Q: What is the target, and where does the binder sit?

A: It is a bacterial DUF5615 domain-containing protein. The binder, a nanobody, is modelled against helices and an adjoining strand. All structures and outcomes here are computed, and none is measured.

Q: The target is: MKFKIDENLPIELVNILQKAGYDAVSVLEESLRGCSDDMIVSVCKDEDRVLITLDTDFADICNYPPQKLPGIMVLRLRRYDKNHILKVVQRLILLLSVRPLKSRLWIVEETRVRIRE

The starting nanobody, numbered sequentially rather than by an antibody scheme, is: QVQLQESGGGLVQAGGSLRLSCAASGTTDRILAMGWYRQAPGKEREFVAAISRSGKTNYADSVKGRFTISRDNAKNTVYLQMNSLKPEDTAVYYCAVLVLISDGDIVLFYWGQGTQVTVSS

Predicted complex (target, then binder):
């Protein structure tokens, strides 16, 4: 499973996912900084990468139908400091090991994940 | 609700082995997966290994080839066989489970209380 890490997320997420055996790249490591939402979605489609983002606009299934995309993970947390985000994503590796994200929307909170299609 | 009970931690010399167990009780028919995390002093809790209901496994790179996860579905118990232990494996090891709740759209995470593993040089 392949991931694209949105620019607002810590670069350390790439390392966490790679240590768990996943292919992950960040917008920050590519010439994609400051791209529009539509551009990021188009790149994720072309590369077959699940988008990980803080932007809750991507949770709108009318605008971003999950079935037309490789998948979307939206982090909807109580706070957004780096260490908190990293703790949440570490926990998600257990779920990633057993559930496919392909063409799904995951809305991730501190203690639960809501899965939409 | 799911309750988790870990056991099998202890003190062991480098190169040695330990076997951790975690038994799940309560509403266990909805468990999707069981796994292990660990937390060394002053460090973040990190993924170690996972096993699905169907027996599919995943391992962190740092433990591949040394650790083996297995489960007994009849007992709702997950095991972690830890071989060739190193001082850097010293941590509190936490059992974790994923539970699918009533509508099938929501996944909850449950943690055990942890068991200490100490590997002396």
């Amino acid at each position: 499973m392949k991931f694209k890490i949105d620019e607002n997320l810590p670069i350390e997420l790439v390392n966490i996912l790679q240590k768990a055996g996943y292919d992950a790249v960040s917008v920050l490591e590519e010439s994609l900084r400051g791209c529009s939402d539509d551009m990021i979605v188009s790149v994720c489609k072309d590369e077959d990468r699940v988008l990980i983002t803080l932007d809750t606009d991507f949770a709108d299934i009318c605008n971003y139908p999950p079935q037309k995309l490789p998948g979307i993970m939206v982090l909807r947390l109580r706070r957004y400091d780096k260490n908190h985000i990293l703790k949440v994503v570490q926990r998600l590796i257990l779920l990633l090991s057993v559930r496919p994200l392909k063409s799904r929307l995951w809305i991730v909170e501190e203690t639960r994940v809501r899965i939409r299609e | 609700q799911v309750q988790l009970q870990e056991s099998g931690g202890g003190l062991v010399q480098a190169g040695g082995s330990l076997r951790l167990s975690c038994a799940a009780s309560g509403t266990t028919d909805r468990i999707l997966a069981m796994g292990w995390y660990r937390q060394a002093p002053g460090k973040e809790r990190e993924f170690v290994a996972a096993i699905s209901r169907s027996g599919k496994t995943n391992y962190a790179d740092s433990v591949k080839g040394r650790f083996t996860i297995s489960r007994d579905n009849a007992k709702n118990t997950v095991y972690l066989q830890m071989n060739s232990l190193k001082p850097e494996d010293t941590a509190v090891y936490y059992c974790a489970v994923l539970v699918l709740i009533s509508d099938g759209d929501i996944v909850l995470f449950y943690w055990g209380q942890g068991t200490q593993v100490t590997v002396s040089s």

Binder V107, in CDR3, touches target L95 and pairs backbones with V113. Would you predict a stronger or weaker binder with V107F?

A: Neither; comparable to before. The ring keeps those contacts and reaches target R99 and I115, but binder L32 loses R99, perhaps cancelling the gain.

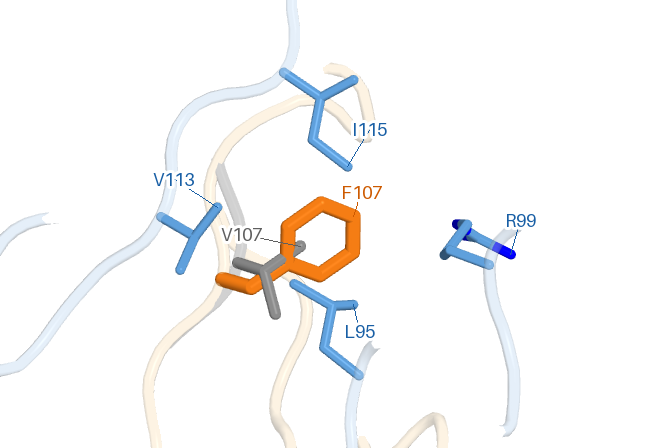
V107F near target L95, R99, V113 and I115, with the old side chain gray, the new orange and target residues blue. In every panel, a dashed line is a polar contact in that particular model; the description keeps to bonds found in a majority of the models.

Q: In CDR1, L32 rests against target R99 and G35 grazes L94. Does L32I+G35M weaken or strengthen the predicted grip?

A: It weakens it greatly, and the binder cannot be placed reliably. Methionine may crowd the space glycine leaves, though this mutant cannot separate the replacements.

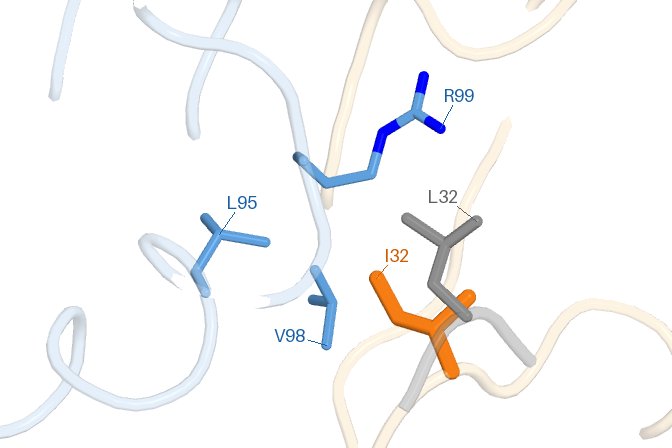
L32I near target L95, V98 and R99.

Q: In CDR3, V97 skims target L94 and L100 skims R99. Is V97T+L100W expected to bind better or worse than the parent sequence?

A: About the same. Threonine stays marginal, tryptophan finds no lasting partner, and binder L32 loses R99. Both positions seem peripheral.

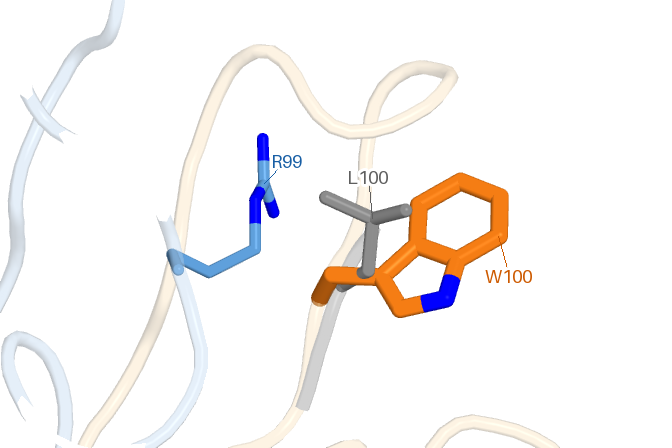
L100W near target R99.

Q: N58, in CDR2, lies against target S97 and hydrogen-bonds to it. Which way does predicted binding move with N58K?

A: It stays flat. Lysine touches target Y22 and S97 and bonds to the A20 backbone instead, apparently an even trade.

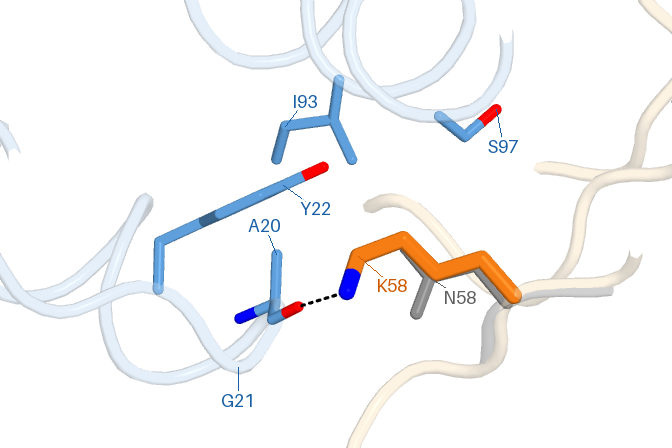
N58K near target A20, Y22 and S97.

Q: L32 contacts target R99, while CDR2's K56 brushes S97. Does L32Q+K56T make a stronger or weaker binder in the model?

A: Neither. Glutamine only grazes target V98 and threonine makes no stable contact, suggesting the old contacts matter little.

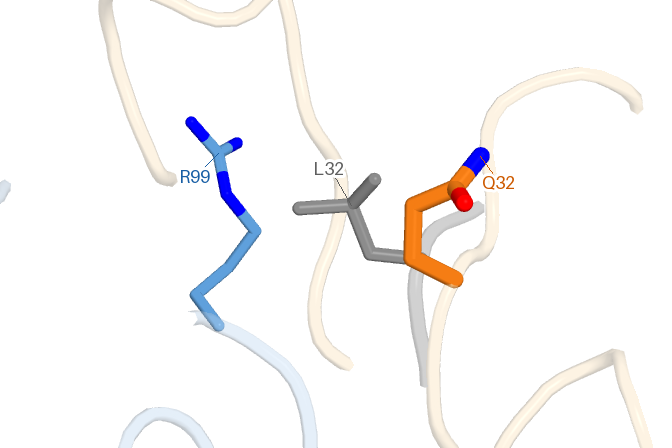
L32Q near target R99.

Q: G35 and L100 lightly touch target L94 and R99, respectively. What does G35S+L100I do to the predicted grip?

A: It weakens it sharply. Isoleucine remains marginal, while serine presses on L94 and binder N58 loses its bond to target S97. Even a small side chain at 35 may shift the binder.

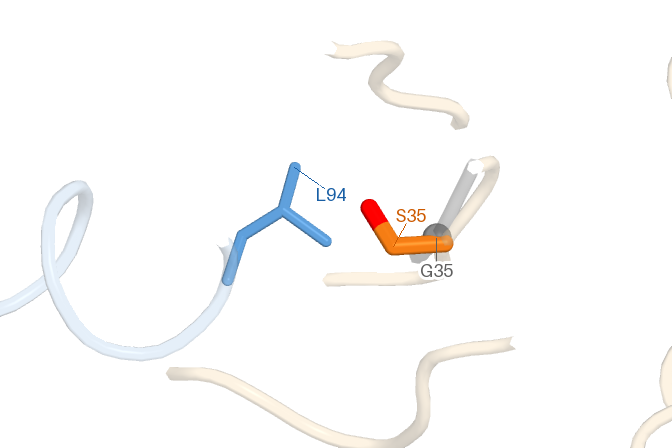
G35S beside target L94.

Q: L32 meets target R99, and CDR3's F109 sits against R91, L95 and V113. Should L32I+F109Y bind better or worse?

A: Better, by prediction, and it becomes the parent sequence. Isoleucine keeps the R99 contact. Tyrosine gives up L95 and V113 but hydrogen-bonds to the target R91 backbone. That bond may help, though neither replacement is isolated.

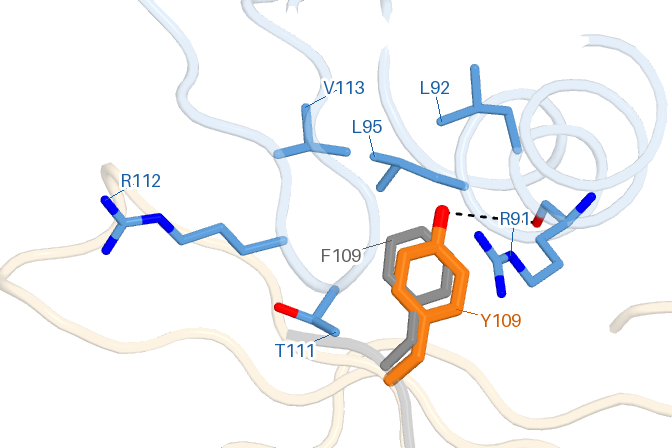
F109Y near target R91, L95 and V113.

Q: L100 only just reaches target R99. Where does computed binding go with L100E?

A: Nowhere. Glutamate forms a salt bridge with R99, and binder G104 takes over from D105 in pairing with the target I115 backbone. An exposed charge pair may barely repay the water it displaces.

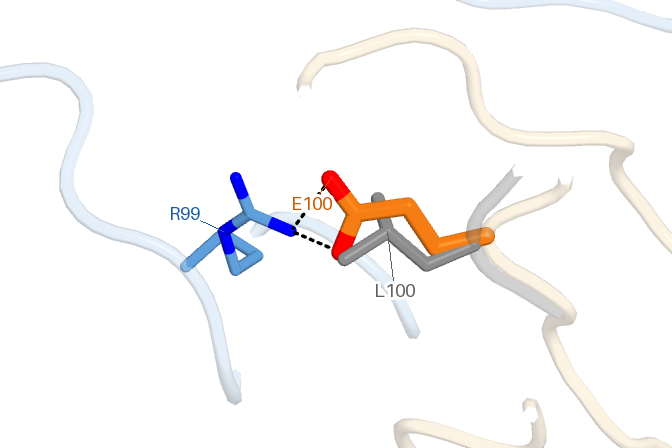
L100E beside target R99.

Q: G35 grazes target L94; V107 touches L95 and pairs with V113. Would you expect G35S+V107F to be stronger or weaker?

A: Much weaker in the model. Phenylalanine again adds target R99 and I115, serine presses on L94, and binder N58 again loses its S97 bond. V107F alone was neutral earlier, so serine is the likely cause.

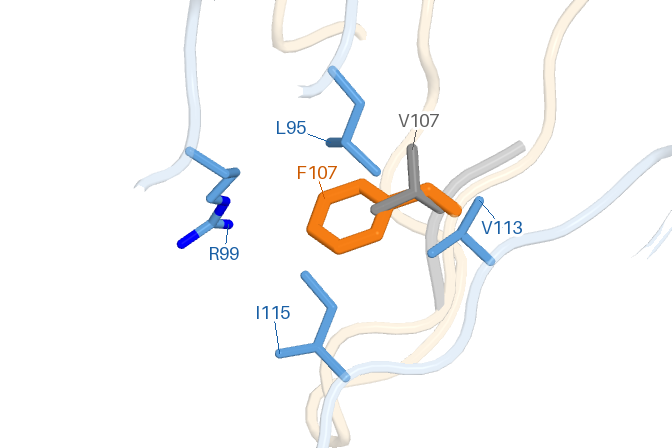
V107F near target L95, R99, V113 and I115.

Q: V107 still holds target L95 and V113, and Y109 bonds to the R91 backbone. How does V107R+Y109P affect the predicted grip?

A: It strengthens it, giving the next parent sequence. Arginine merely skims target T111 and R112. Proline contacts R91 and L94, its backbone accepting a hydrogen bond from R91. Binder I106 takes over target L95, G104 pairs with I115, and D105 forms a salt bridge with R112. CDR3 seems to slide along the strand, but neither replacement can be credited alone.

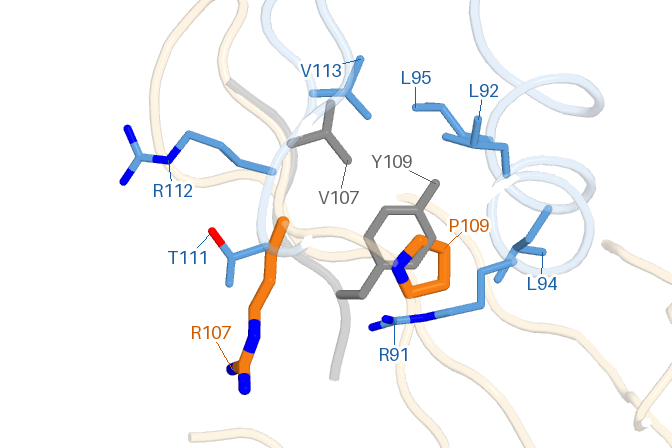
V107R+Y109P near target R91, L94, T111 and R112.

Q: N58 hydrogen-bonds to target S97. Is N58R predicted to bind better or worse than this parent sequence?

A: About the same. Arginine bonds to target Y22 and the A20 backbone but gives up the S97 bond, probably another even exchange.

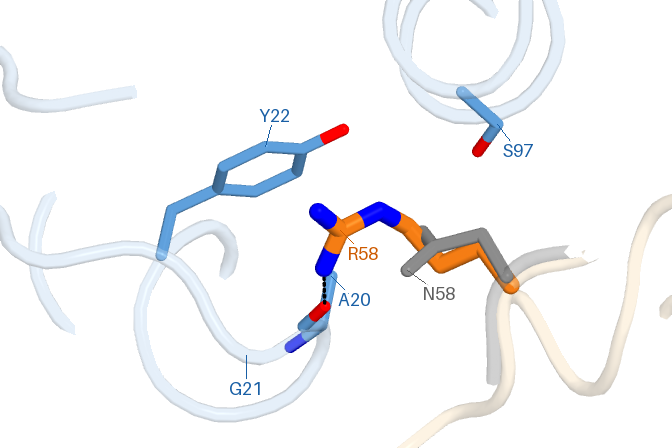
N58R near target A20, Y22 and S97.

Q: N58 has that S97 bond, and R107 brushes target T111 and R112. Which direction does modelled binding take with N58F+R107G?

A: It stays level. Phenylalanine lies against target S97 and V98, glycine remains marginal, and binder G104 and D105 gain polar contacts with target R116. The arginine side chain at 107 looks dispensable.

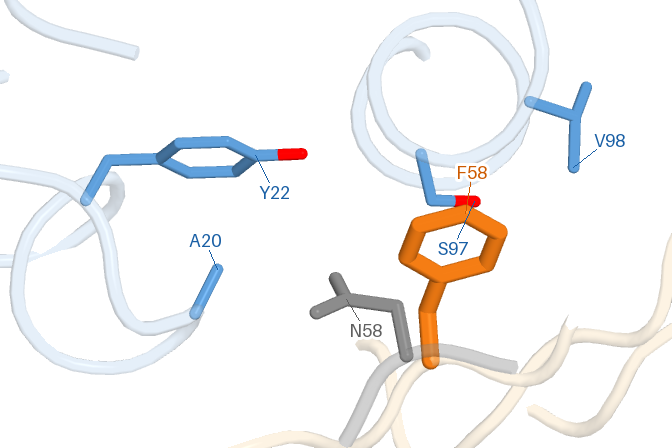
N58F near target S97 and V98.

Q: R107 skims target T111 and R112; P109 touches L94 and bonds to R91. Is R107H+P109L a stronger or weaker binder computationally?

A: Comparable to before. Histidine grazes T111, and leucine touches R91 and L94 without the hydrogen bond. Nonpolar contact may compensate.

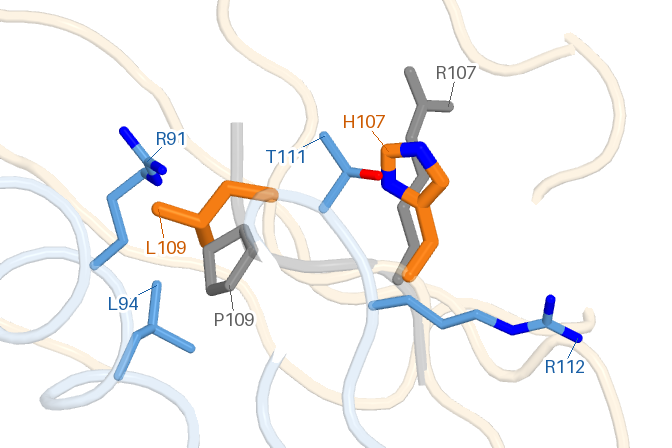
R107H+P109L near target R91, L94, T111 and R112.

Q: I101, in CDR3, leans on target R112. Does I101Y loosen or tighten the predicted grip?

A: It is essentially unchanged. Tyrosine hardly reaches R112, so close contact there seems optional.

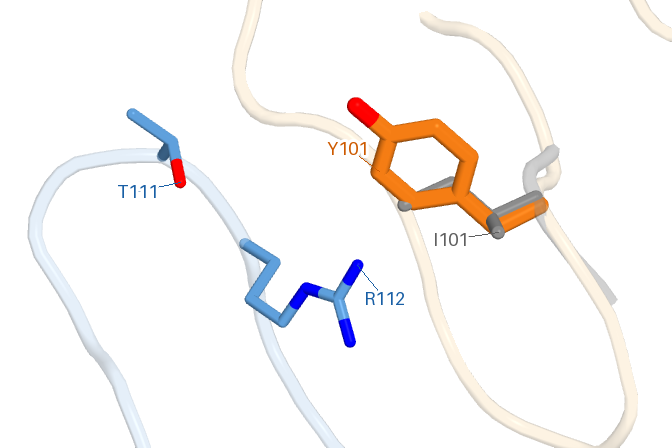
I101Y near target T111 and R112.

Q: With N58 bonded to target S97 and I101 against R112, should N58L+I101D bind better or worse?

A: Worse, by prediction. Leucine touches target Y22 and S97 without hydrogen bonding, and aspartate finds no lasting partner despite the nearby arginine. Binder G104 loses its pairing with target I115, and L108 loses R91 and E110. CDR3 may be unsettled, though either replacement could be responsible.

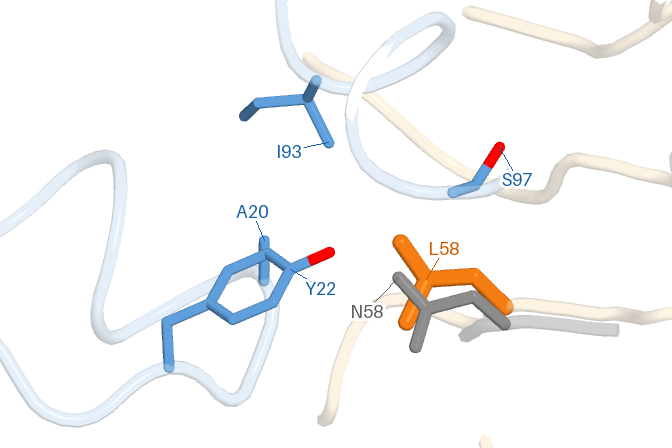
N58L near target Y22 and S97.

Q: P109 contacts target R91 and L94, with its backbone bonded to R91. Which way does predicted binding move with P109N?

A: Upward, and the replacement is kept. Asparagine hydrogen-bonds to the target R91 backbone, while binder L108 trades R91 and E110 for L95. The polar anchor, and release from proline's rigidity, may let CDR3 settle better.

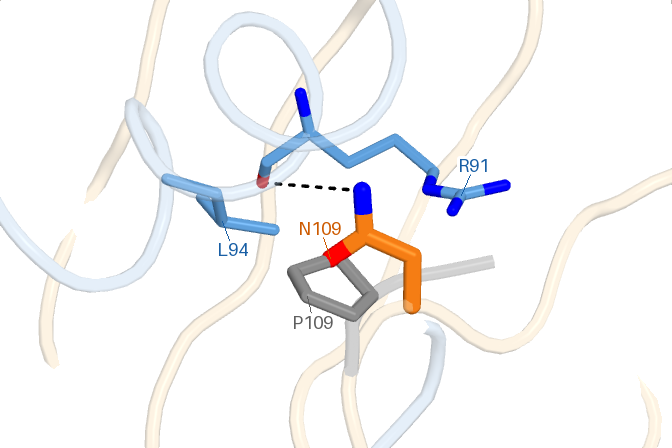
P109N near target R91 and L94.

Q: Which design is best overall?

A: The one carrying L32I+V107R+F109N relative to the start, with a confidently modelled interface and far better predicted binding: QVQLQESGGGLVQAGGSLRLSCAASGTTDRIIAMGWYRQAPGKEREFVAAISRSGKTNYADSVKGRFTISRDNAKNTVYLQMNSLKPEDTAVYYCAVLVLISDGDIRLNYWGQGTQVTVSS

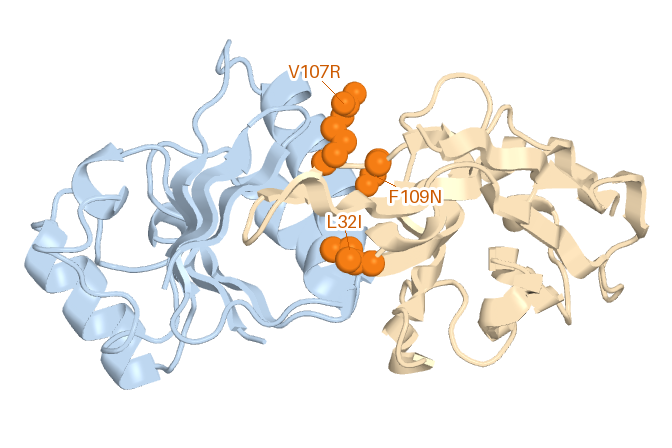
The final complex, with target pale blue, binder pale orange and side chains differing from the start as orange spheres.

Q: What does this target want from a binder?

A: The predictions favor nonpolar side chains against its helix and backbone pairing along its strand. Binder A33, L98, I106 and L108 cover target L94, L95 and V98, while G104, I106 and L108 pair with target I115, V113 and T111. Binder D105 supplies an acid for target R112. In the framework, never varied here, aromatic Y37, F47 and W111 meet the helix around target Q90 to L94, and E44 forms a salt bridge with K87.

At binder position 109, the clearest gain comes from asparagine bonding to the target R91 backbone. Positions 58, 100 and 107 accept varied side chains, but added contacts there bring no predicted benefit by themselves. The predictions favor avoiding N58L+I101D and, above all, keeping glycine at 35 beside target L94, since every mutant with a side chain there fares far worse.